Designing a minibinder against a MazF family protein

This site posed a mixed chemical problem: its nonpolar side chains lay among lysines and arginines, largely on loops and a short helical stretch. A binder had to cover the greasy parts while accommodating the charges beside them. The target was a MazF family transcriptional regulator from Bacillales, possibly a single domain of it.

The target sequence: MTDKKQYVDSEIENLKSRLERELKKTDSTYQWKVKKIIDSIVEKCELDEKSKKHAGEKKSHHRKFHPVRPVRGEIYNVLLSPDNVGTELNNNHLCVIISNPKKNIYSEKVNVVPIEGDGRRIDPMNNIQLTNEDLEFGTITKDPSRIIGGDIMTIDKARIDRKVAKLSPEKLEEVMAMVTSQLGI

The starting binder, a minibinder of 63 residues: QFSAYLRKSPYYKVFVKLLAKSKGKTAEEITQEEVENIDLDDYTDEEIQQAMDELTAEEWAAQ

Predicted starting complex, target first:
């Protein structure tokens, strides 16, 4: 077996060669996607280390609280991976926190629904229009936007970035009604 | 009002609000021992959410 350092260096060179071949393909749309996937690997590793740090902080907390404790109805920028497939969300989005308060306090994860920046056309079965008048606190830059109540996601709290706003109680109730409908309950 | 350790936790304020309402006390009357012994399973999700909403409103107003 090769020396551990020599083995690691060989694996790195093999990976570089494989990635170089993908990046040298002439389809610019394909090249762009490959670049985004490669960039996301580093980001994903960083988020995974952040998640491990959060888990350690929770474990050492005398009440086992997670260090990240969002409030239902708050809107955050969420770091979504560009290496997702097909119709999966694959870039950063604003998201509404919809999970219950005990999950928000204790869990490594939360439930969210995403916000898309084009709210002029609404599919009322799946979308809710969002304007700055619907916010109790904070502001959004793309007014109107749309809340995609059918795209219920679970995310690791390490993906939660900056707090942006909070929905009014009335708008949150509307969002939760759509989420409930989407789940058939 | 708060111990130095516990005053730094935003959830200490959530617990004080829950205890004050359930015990009919002011926030200043809630002891550190009561906060340390709170059991969130004694409260509904809506009660906890209301306390978190009130704290959030105060935090936004201070900005």

Every structure here was modeled, so take each effect on binding as a prediction, with nothing measured. Each mutant was made from, and compared with, the parent sequence, meaning the best design up to that point. Edits always refer to binder residues.

1. We began with M52E. M52, in the binder's fourth helix, rested against target V71. The binder with M52E was a far weaker predicted hit than the parent sequence and was dropped. The model could not place it reliably on the target. Burying a carboxylate against valine would strip away its water without offering a partner, which probably explained the loss.

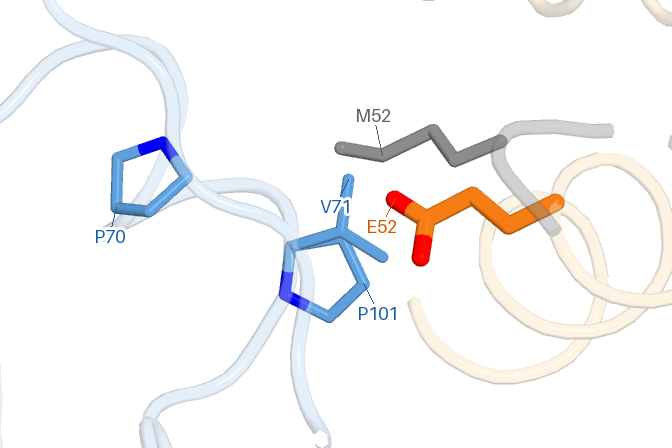
M52E beside target P70, V71 and P101, with the old side chain gray, the new one orange and target residues blue. Each close-up shows one of several predicted models, with close polar atoms joined by dashes; the text goes by what most predictions agree on, which may be fewer bonds.

2. E46D shortened an acidic side chain in the same helix, one with no lasting contact with the target. What E46D did, basically, was leave predicted binding about as it was, so the parent sequence stayed. Aspartate made no lasting contact either, and the same charge on a shorter arm presumably mattered little away from the interface.

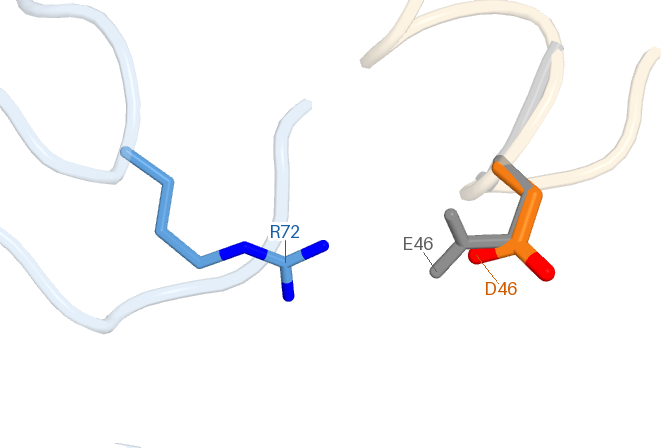
E46D, shown with target R72.

3. F15R changed a phenylalanine in the second helix that lay against target R63 and F65. The computed verdict on F15R was sharply reduced binding, and it was discarded. No dependable pose emerged. The edit likely removed useful aromatic packing while bringing a positive charge close to a target arginine.

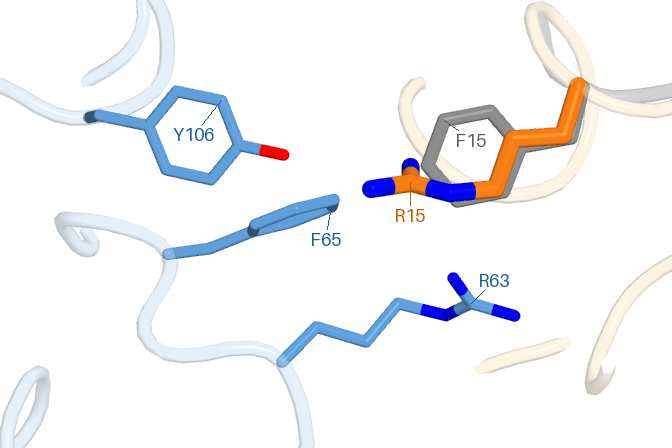
F15R laid onto the parent's pose, with target R63, F65 and Y106.

4. I48D altered a fourth-helix isoleucine that touched target P101 and K102. The I48D substitution greatly reduced predicted affinity for the target and was not kept. The binder's placement became uncertain. An acid beside a lysine might look attractive, but a proline ring and a lysine's stem are hydrocarbon, and aspartate was probably too short and polar to cover them.

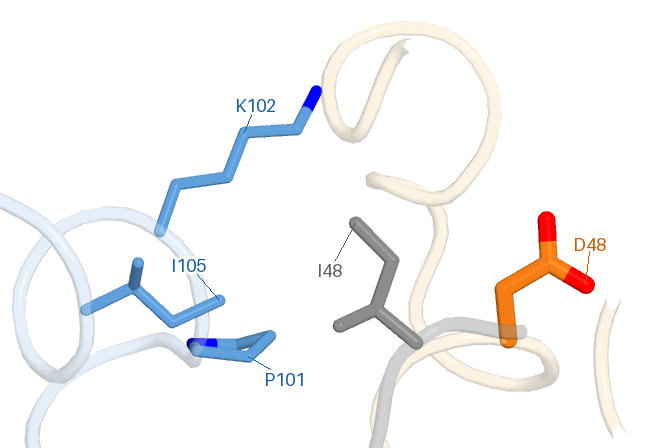
I48D laid onto the parent's pose, with target P101, K102 and I105.

5. W60T came near the end of that helix, where the tryptophan spread over target F137, G138, K163, V164 and A165. Per the model, binding after W60T moved downward relative to the parent sequence, which stayed in place. There was no trustworthy pose to inspect, but a small threonine could hardly have spanned the patch that the indole ring covered.

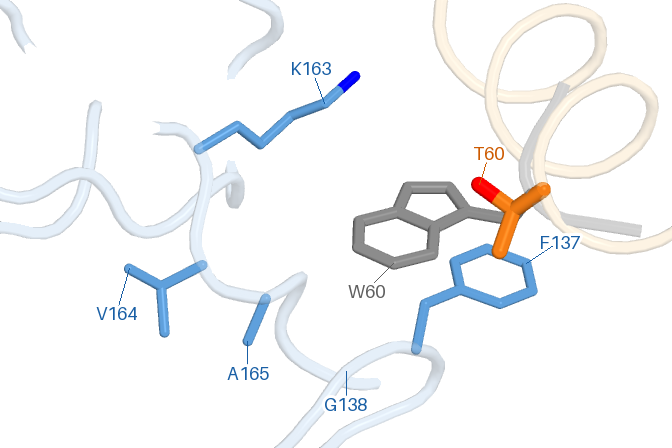
W60T laid onto the parent's pose, with target F137, G138, K163, V164 and A165.

6. Y11W enlarged a loop tyrosine that sat against target F65 and R69. The binder with Y11W came out as a weaker predicted hit than the parent sequence and was set aside. The model did not settle on a pose. Aromatic character alone seemed insufficient here; the larger ring may have fitted poorly, or the tyrosine hydroxyl may have been missed.

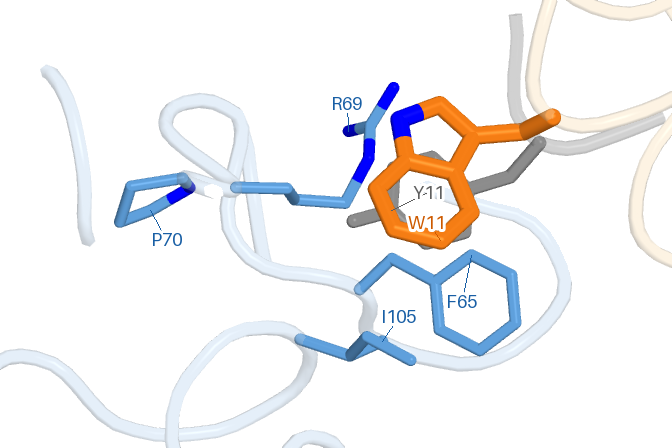
Y11W, shown with target F65, R69, P70 and I105.

7. Q49W replaced a fourth-helix glutamine that leaned on target R72 and hydrogen-bonded to its backbone. What Q49W did, basically, was cut predicted binding severely, and it went no further. The complex could not be modeled with confidence. Tryptophan probably could not reproduce the slender amide's hydrogen bond, and its bulk may have crowded the site.

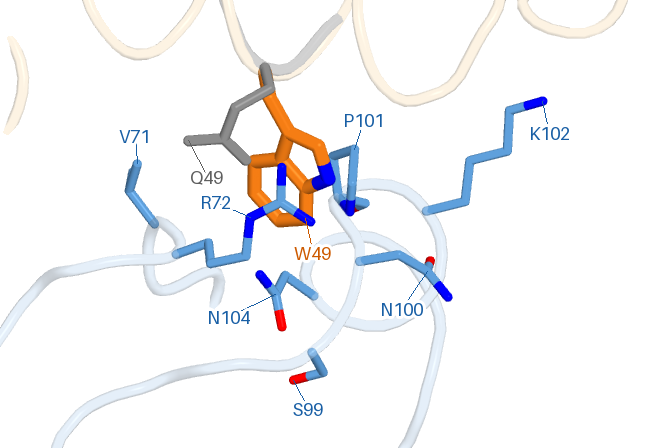
Q49W laid onto the parent's pose, with target V71, R72, P101 and neighboring residues.

8. L40D put an acid in place of a loop leucine that touched target Y106. The verdict on L40D was essentially unchanged binding in the model, so leucine stayed. Aspartate still lay against Y106 and also hydrogen-bonded to it. Elsewhere, binder M52 reached target I105 and binder T56 reached target V71, while binder F15 left target R63 and binder Y43 lost its backbone hydrogen bond to target K102. Tyrosine offers both a ring and a hydroxyl, which may be why either kind of partner served.

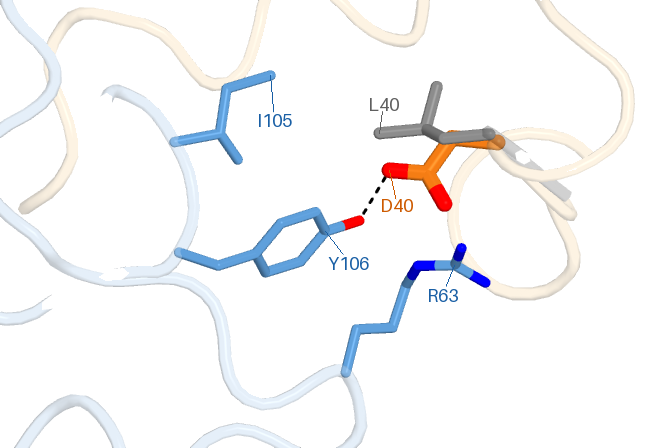
L40D, shown with target R63, I105 and Y106.

9. F2H changed a loop residue near the binder's N-terminus that had no persistent target contact. The F2H substitution enhanced predicted affinity, and this mutant became the parent sequence. Histidine made no persistent contact either. Binder L40 and M52 now touched target I105, and binder E59 formed a salt bridge with target R69, while the same F15 and Y43 contacts disappeared as with L40D. Any benefit appeared indirect, and the contacts did not show how it arose.

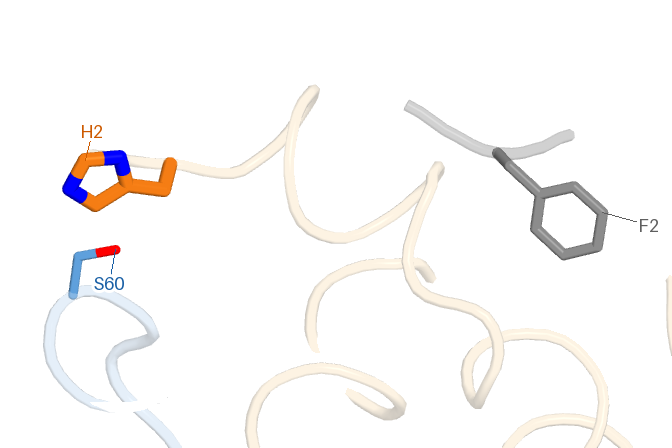
F2H, with the old binder laid onto the new pose and target S60 drawn.

10. W60Y, made on the F2H parent, exchanged one aromatic for another where tryptophan covered target F137, G138, V164 and A165. Per the model, binding after W60Y moved steeply downward, and tryptophan was retained. No reliable pose was found. Taken with threonine, this suggested that the patch needed the breadth of a double ring.

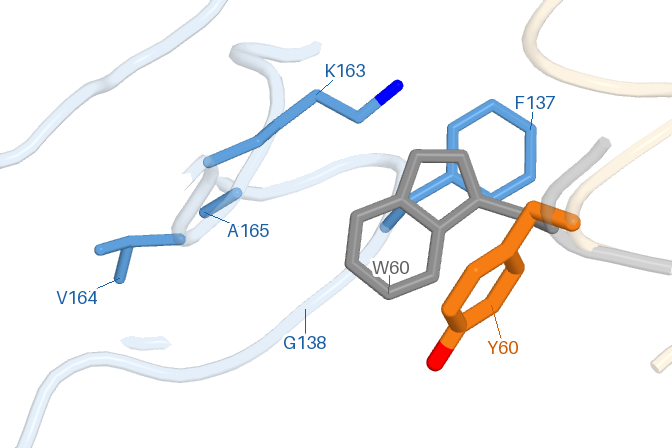
W60Y laid onto the parent's pose, with target F137, G138, K163, V164 and A165.

11. I48L swapped the isoleucine against target P101 and K102 for its isomer. The binder with I48L was a weaker predicted hit than the parent sequence and was not carried forward. Leucine touched the same two residues, but other contacts shifted. Binder S9 and Y11 gained hydrogen bonds to target R69, and binder L40 took up target F65 as Y11 left it. The salt bridge from binder D41 to target K102 was lost, as was the hydrogen bond from binder T56 to target E74. Different branching may have nudged the whole binder, so shape seemed to matter as well as greasiness.

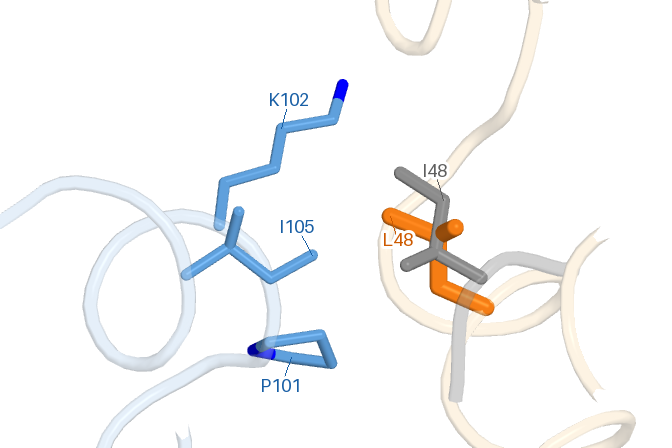
I48L, shown with target P101, K102 and I105.

12. T56S removed a methyl group from a fourth-helix threonine that hydrogen-bonded to target E74 and lay against target K166. The verdict on T56S was improved predicted binding, making F2H+T56S the parent sequence. Serine kept the bond to E74 and now sat against target V71. Binder Y11 gained contact with target H66, while binder A57 drew back from target F137 and binder W60 from target A165. The smaller side chain perhaps let the helix settle differently without giving up the hydroxyl.

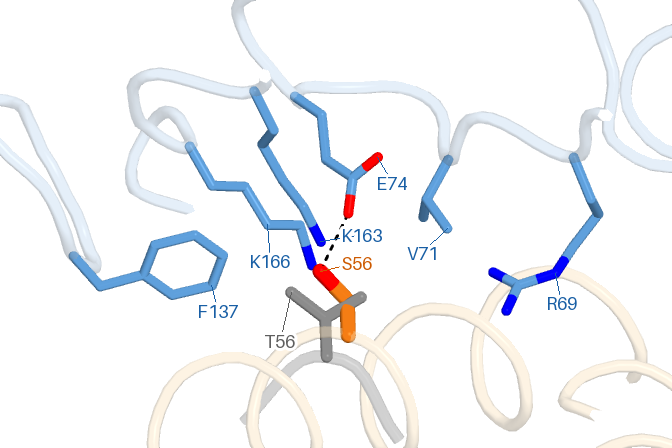
T56S, shown with target R69, V71, E74, F137, K163 and K166.

13. A57N enlarged the neighboring alanine, which only grazed target E136 and F137. The A57N substitution reduced predicted affinity, and alanine stayed. Yet asparagine met F137 and hydrogen-bonded to target K166. Binder P10, Y11 and Q49 also gained contacts, while binder M52 lost target R69. These contacts did not readily explain the decline, a reminder that an added hydrogen bond need not repay the cost of taking an amide out of water.

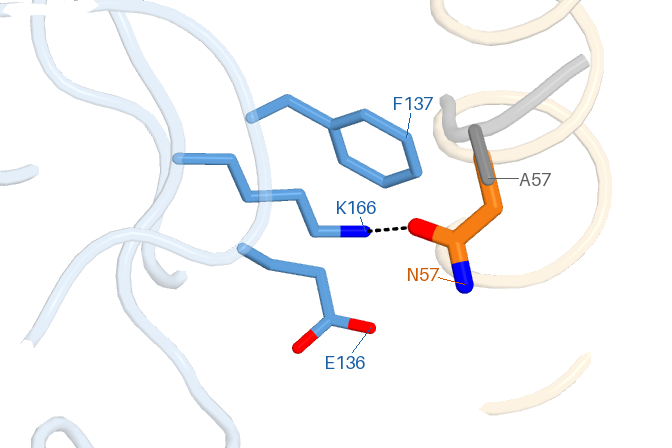
A57N, shown with target E136, F137 and K166.

14. M52Q returned to the methionine, which by now touched target R69, V71, P101 and I105. What M52Q did, basically, was reduce predicted binding, so it was dropped. Glutamine kept only V71, and new contacts from binder P10, S56 and A57 evidently did not compensate. Together with glutamate, it suggested that this largely nonpolar hollow disfavored a polar tip, even an uncharged one.

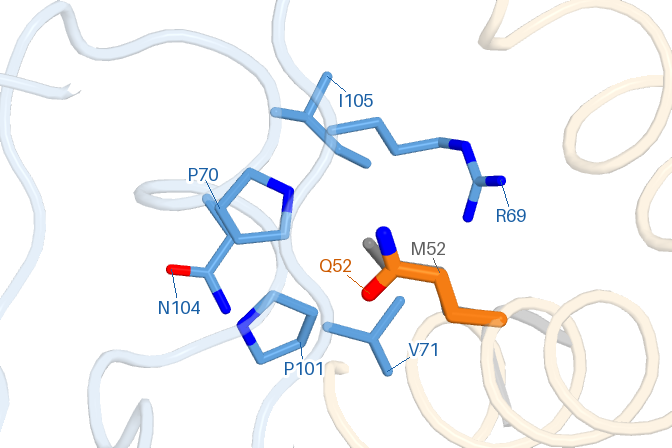
M52Q, shown with target R69, P70, V71, P101, N104 and I105.

15. I48L was then tried on the F2H+T56S parent, where isoleucine still lay against target P101 and K102. Per the model, binding after I48L again moved downward, and the parent sequence stood. Leucine held both contacts, but binder M52 lost target R69 and P101, and binder Y11 lost target H66. Binder S56 and A57 gained some packing, while binder E59 came close to the like-charged target E74. Once more, leucine seemed to disturb the fit around it.

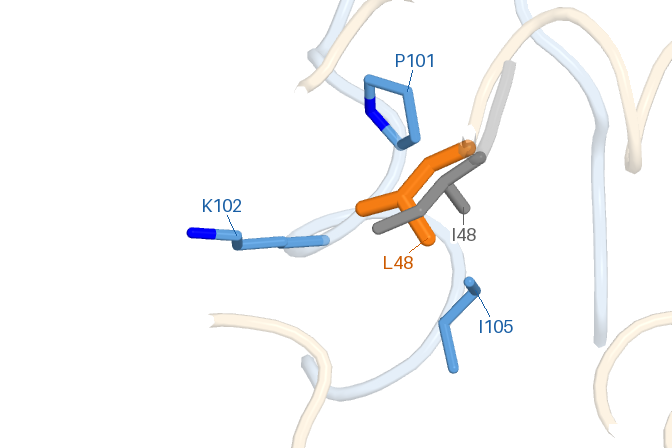
I48L in the F2H+T56S background, with target P101, K102 and I105.

16. W60Y was also tried on this parent, whose tryptophan covered target F137, G138, K163 and V164. The binder with W60Y was a weaker predicted hit than the parent sequence and was not kept. This time the contacts could be read: tyrosine retained F137 and G138 but no longer reached K163 or V164. That supported the idea that a single ring covered too little.

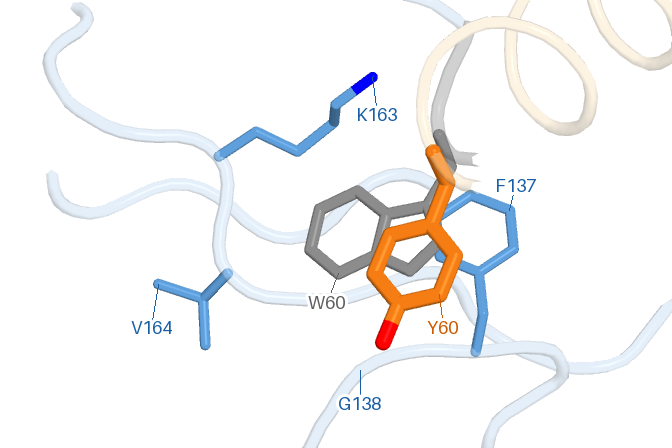
W60Y in the F2H+T56S background, with target F137, G138, K163 and V164.

17. L55W enlarged a fourth-helix leucine that only brushed target R69. What L55W did, basically, was boost predicted binding, and it joined the parent sequence. Tryptophan lay against both R69 and target V71. Binder M52 lost its contact with R69, binder E59 lost its salt bridge to that arginine, and binder Y11 left target H66. A broad indole suits both an arginine's flat cationic group and a valine's methyls, which plausibly outweighed those losses.

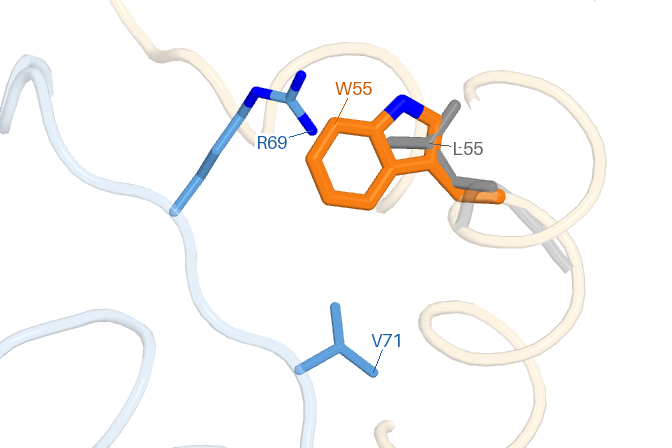
L55W, shown with target R69 and V71.

The best design overall was F2H+L55W+T56S. Its predicted binding was far better than the starting binder's, and its interface was modeled with confidence.

Its sequence: QHSAYLRKSPYYKVFVKLLAKSKGKTAEEITQEEVENIDLDDYTDEEIQQAMDEWSAEEWAAQ

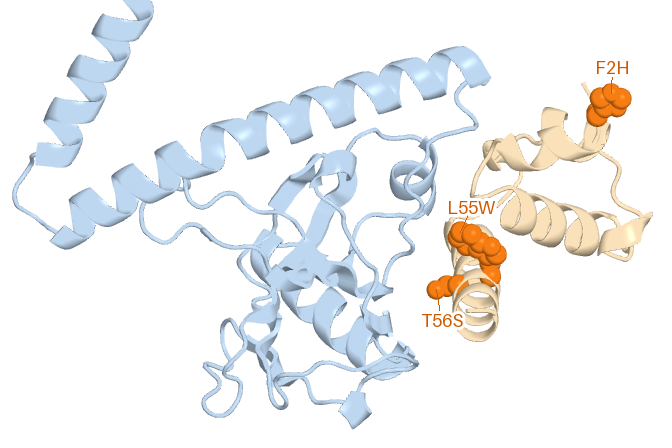
The whole final complex, with the target pale blue, the binder pale orange and side chains that differ from the start as orange spheres.

So what did this target want? The predictions favored a binder whose fourth helix carried most of the interface: isoleucine at 48 against target P101 and K102, methionine at 52 among target V71, P101 and I105, and tryptophans at 55, over target R69 and V71, and at 60, across target F137, G138, K163 and V164. They favored compact polar partners alongside, with glutamine at 49 for the backbone of target R72 and serine at 56 for target E74. Binder D41 and D53 paired with target K102 and K166 in the model, though neither was edited.

Outside that helix, the predictions favored keeping binder Y11, which ended up hydrogen-bonded to the backbone of target P70 and N104, and binder F15, which ended up on target I105. Histidine at 2 was preferred for unclear reasons, while 40 and 46 tolerated aspartate. The choices to avoid, by these predictions, were charge at 15, 48 or 52, an amide at 52 or 57, leucine at 48, tryptophan at 11 or 49, and anything smaller than tryptophan at 60.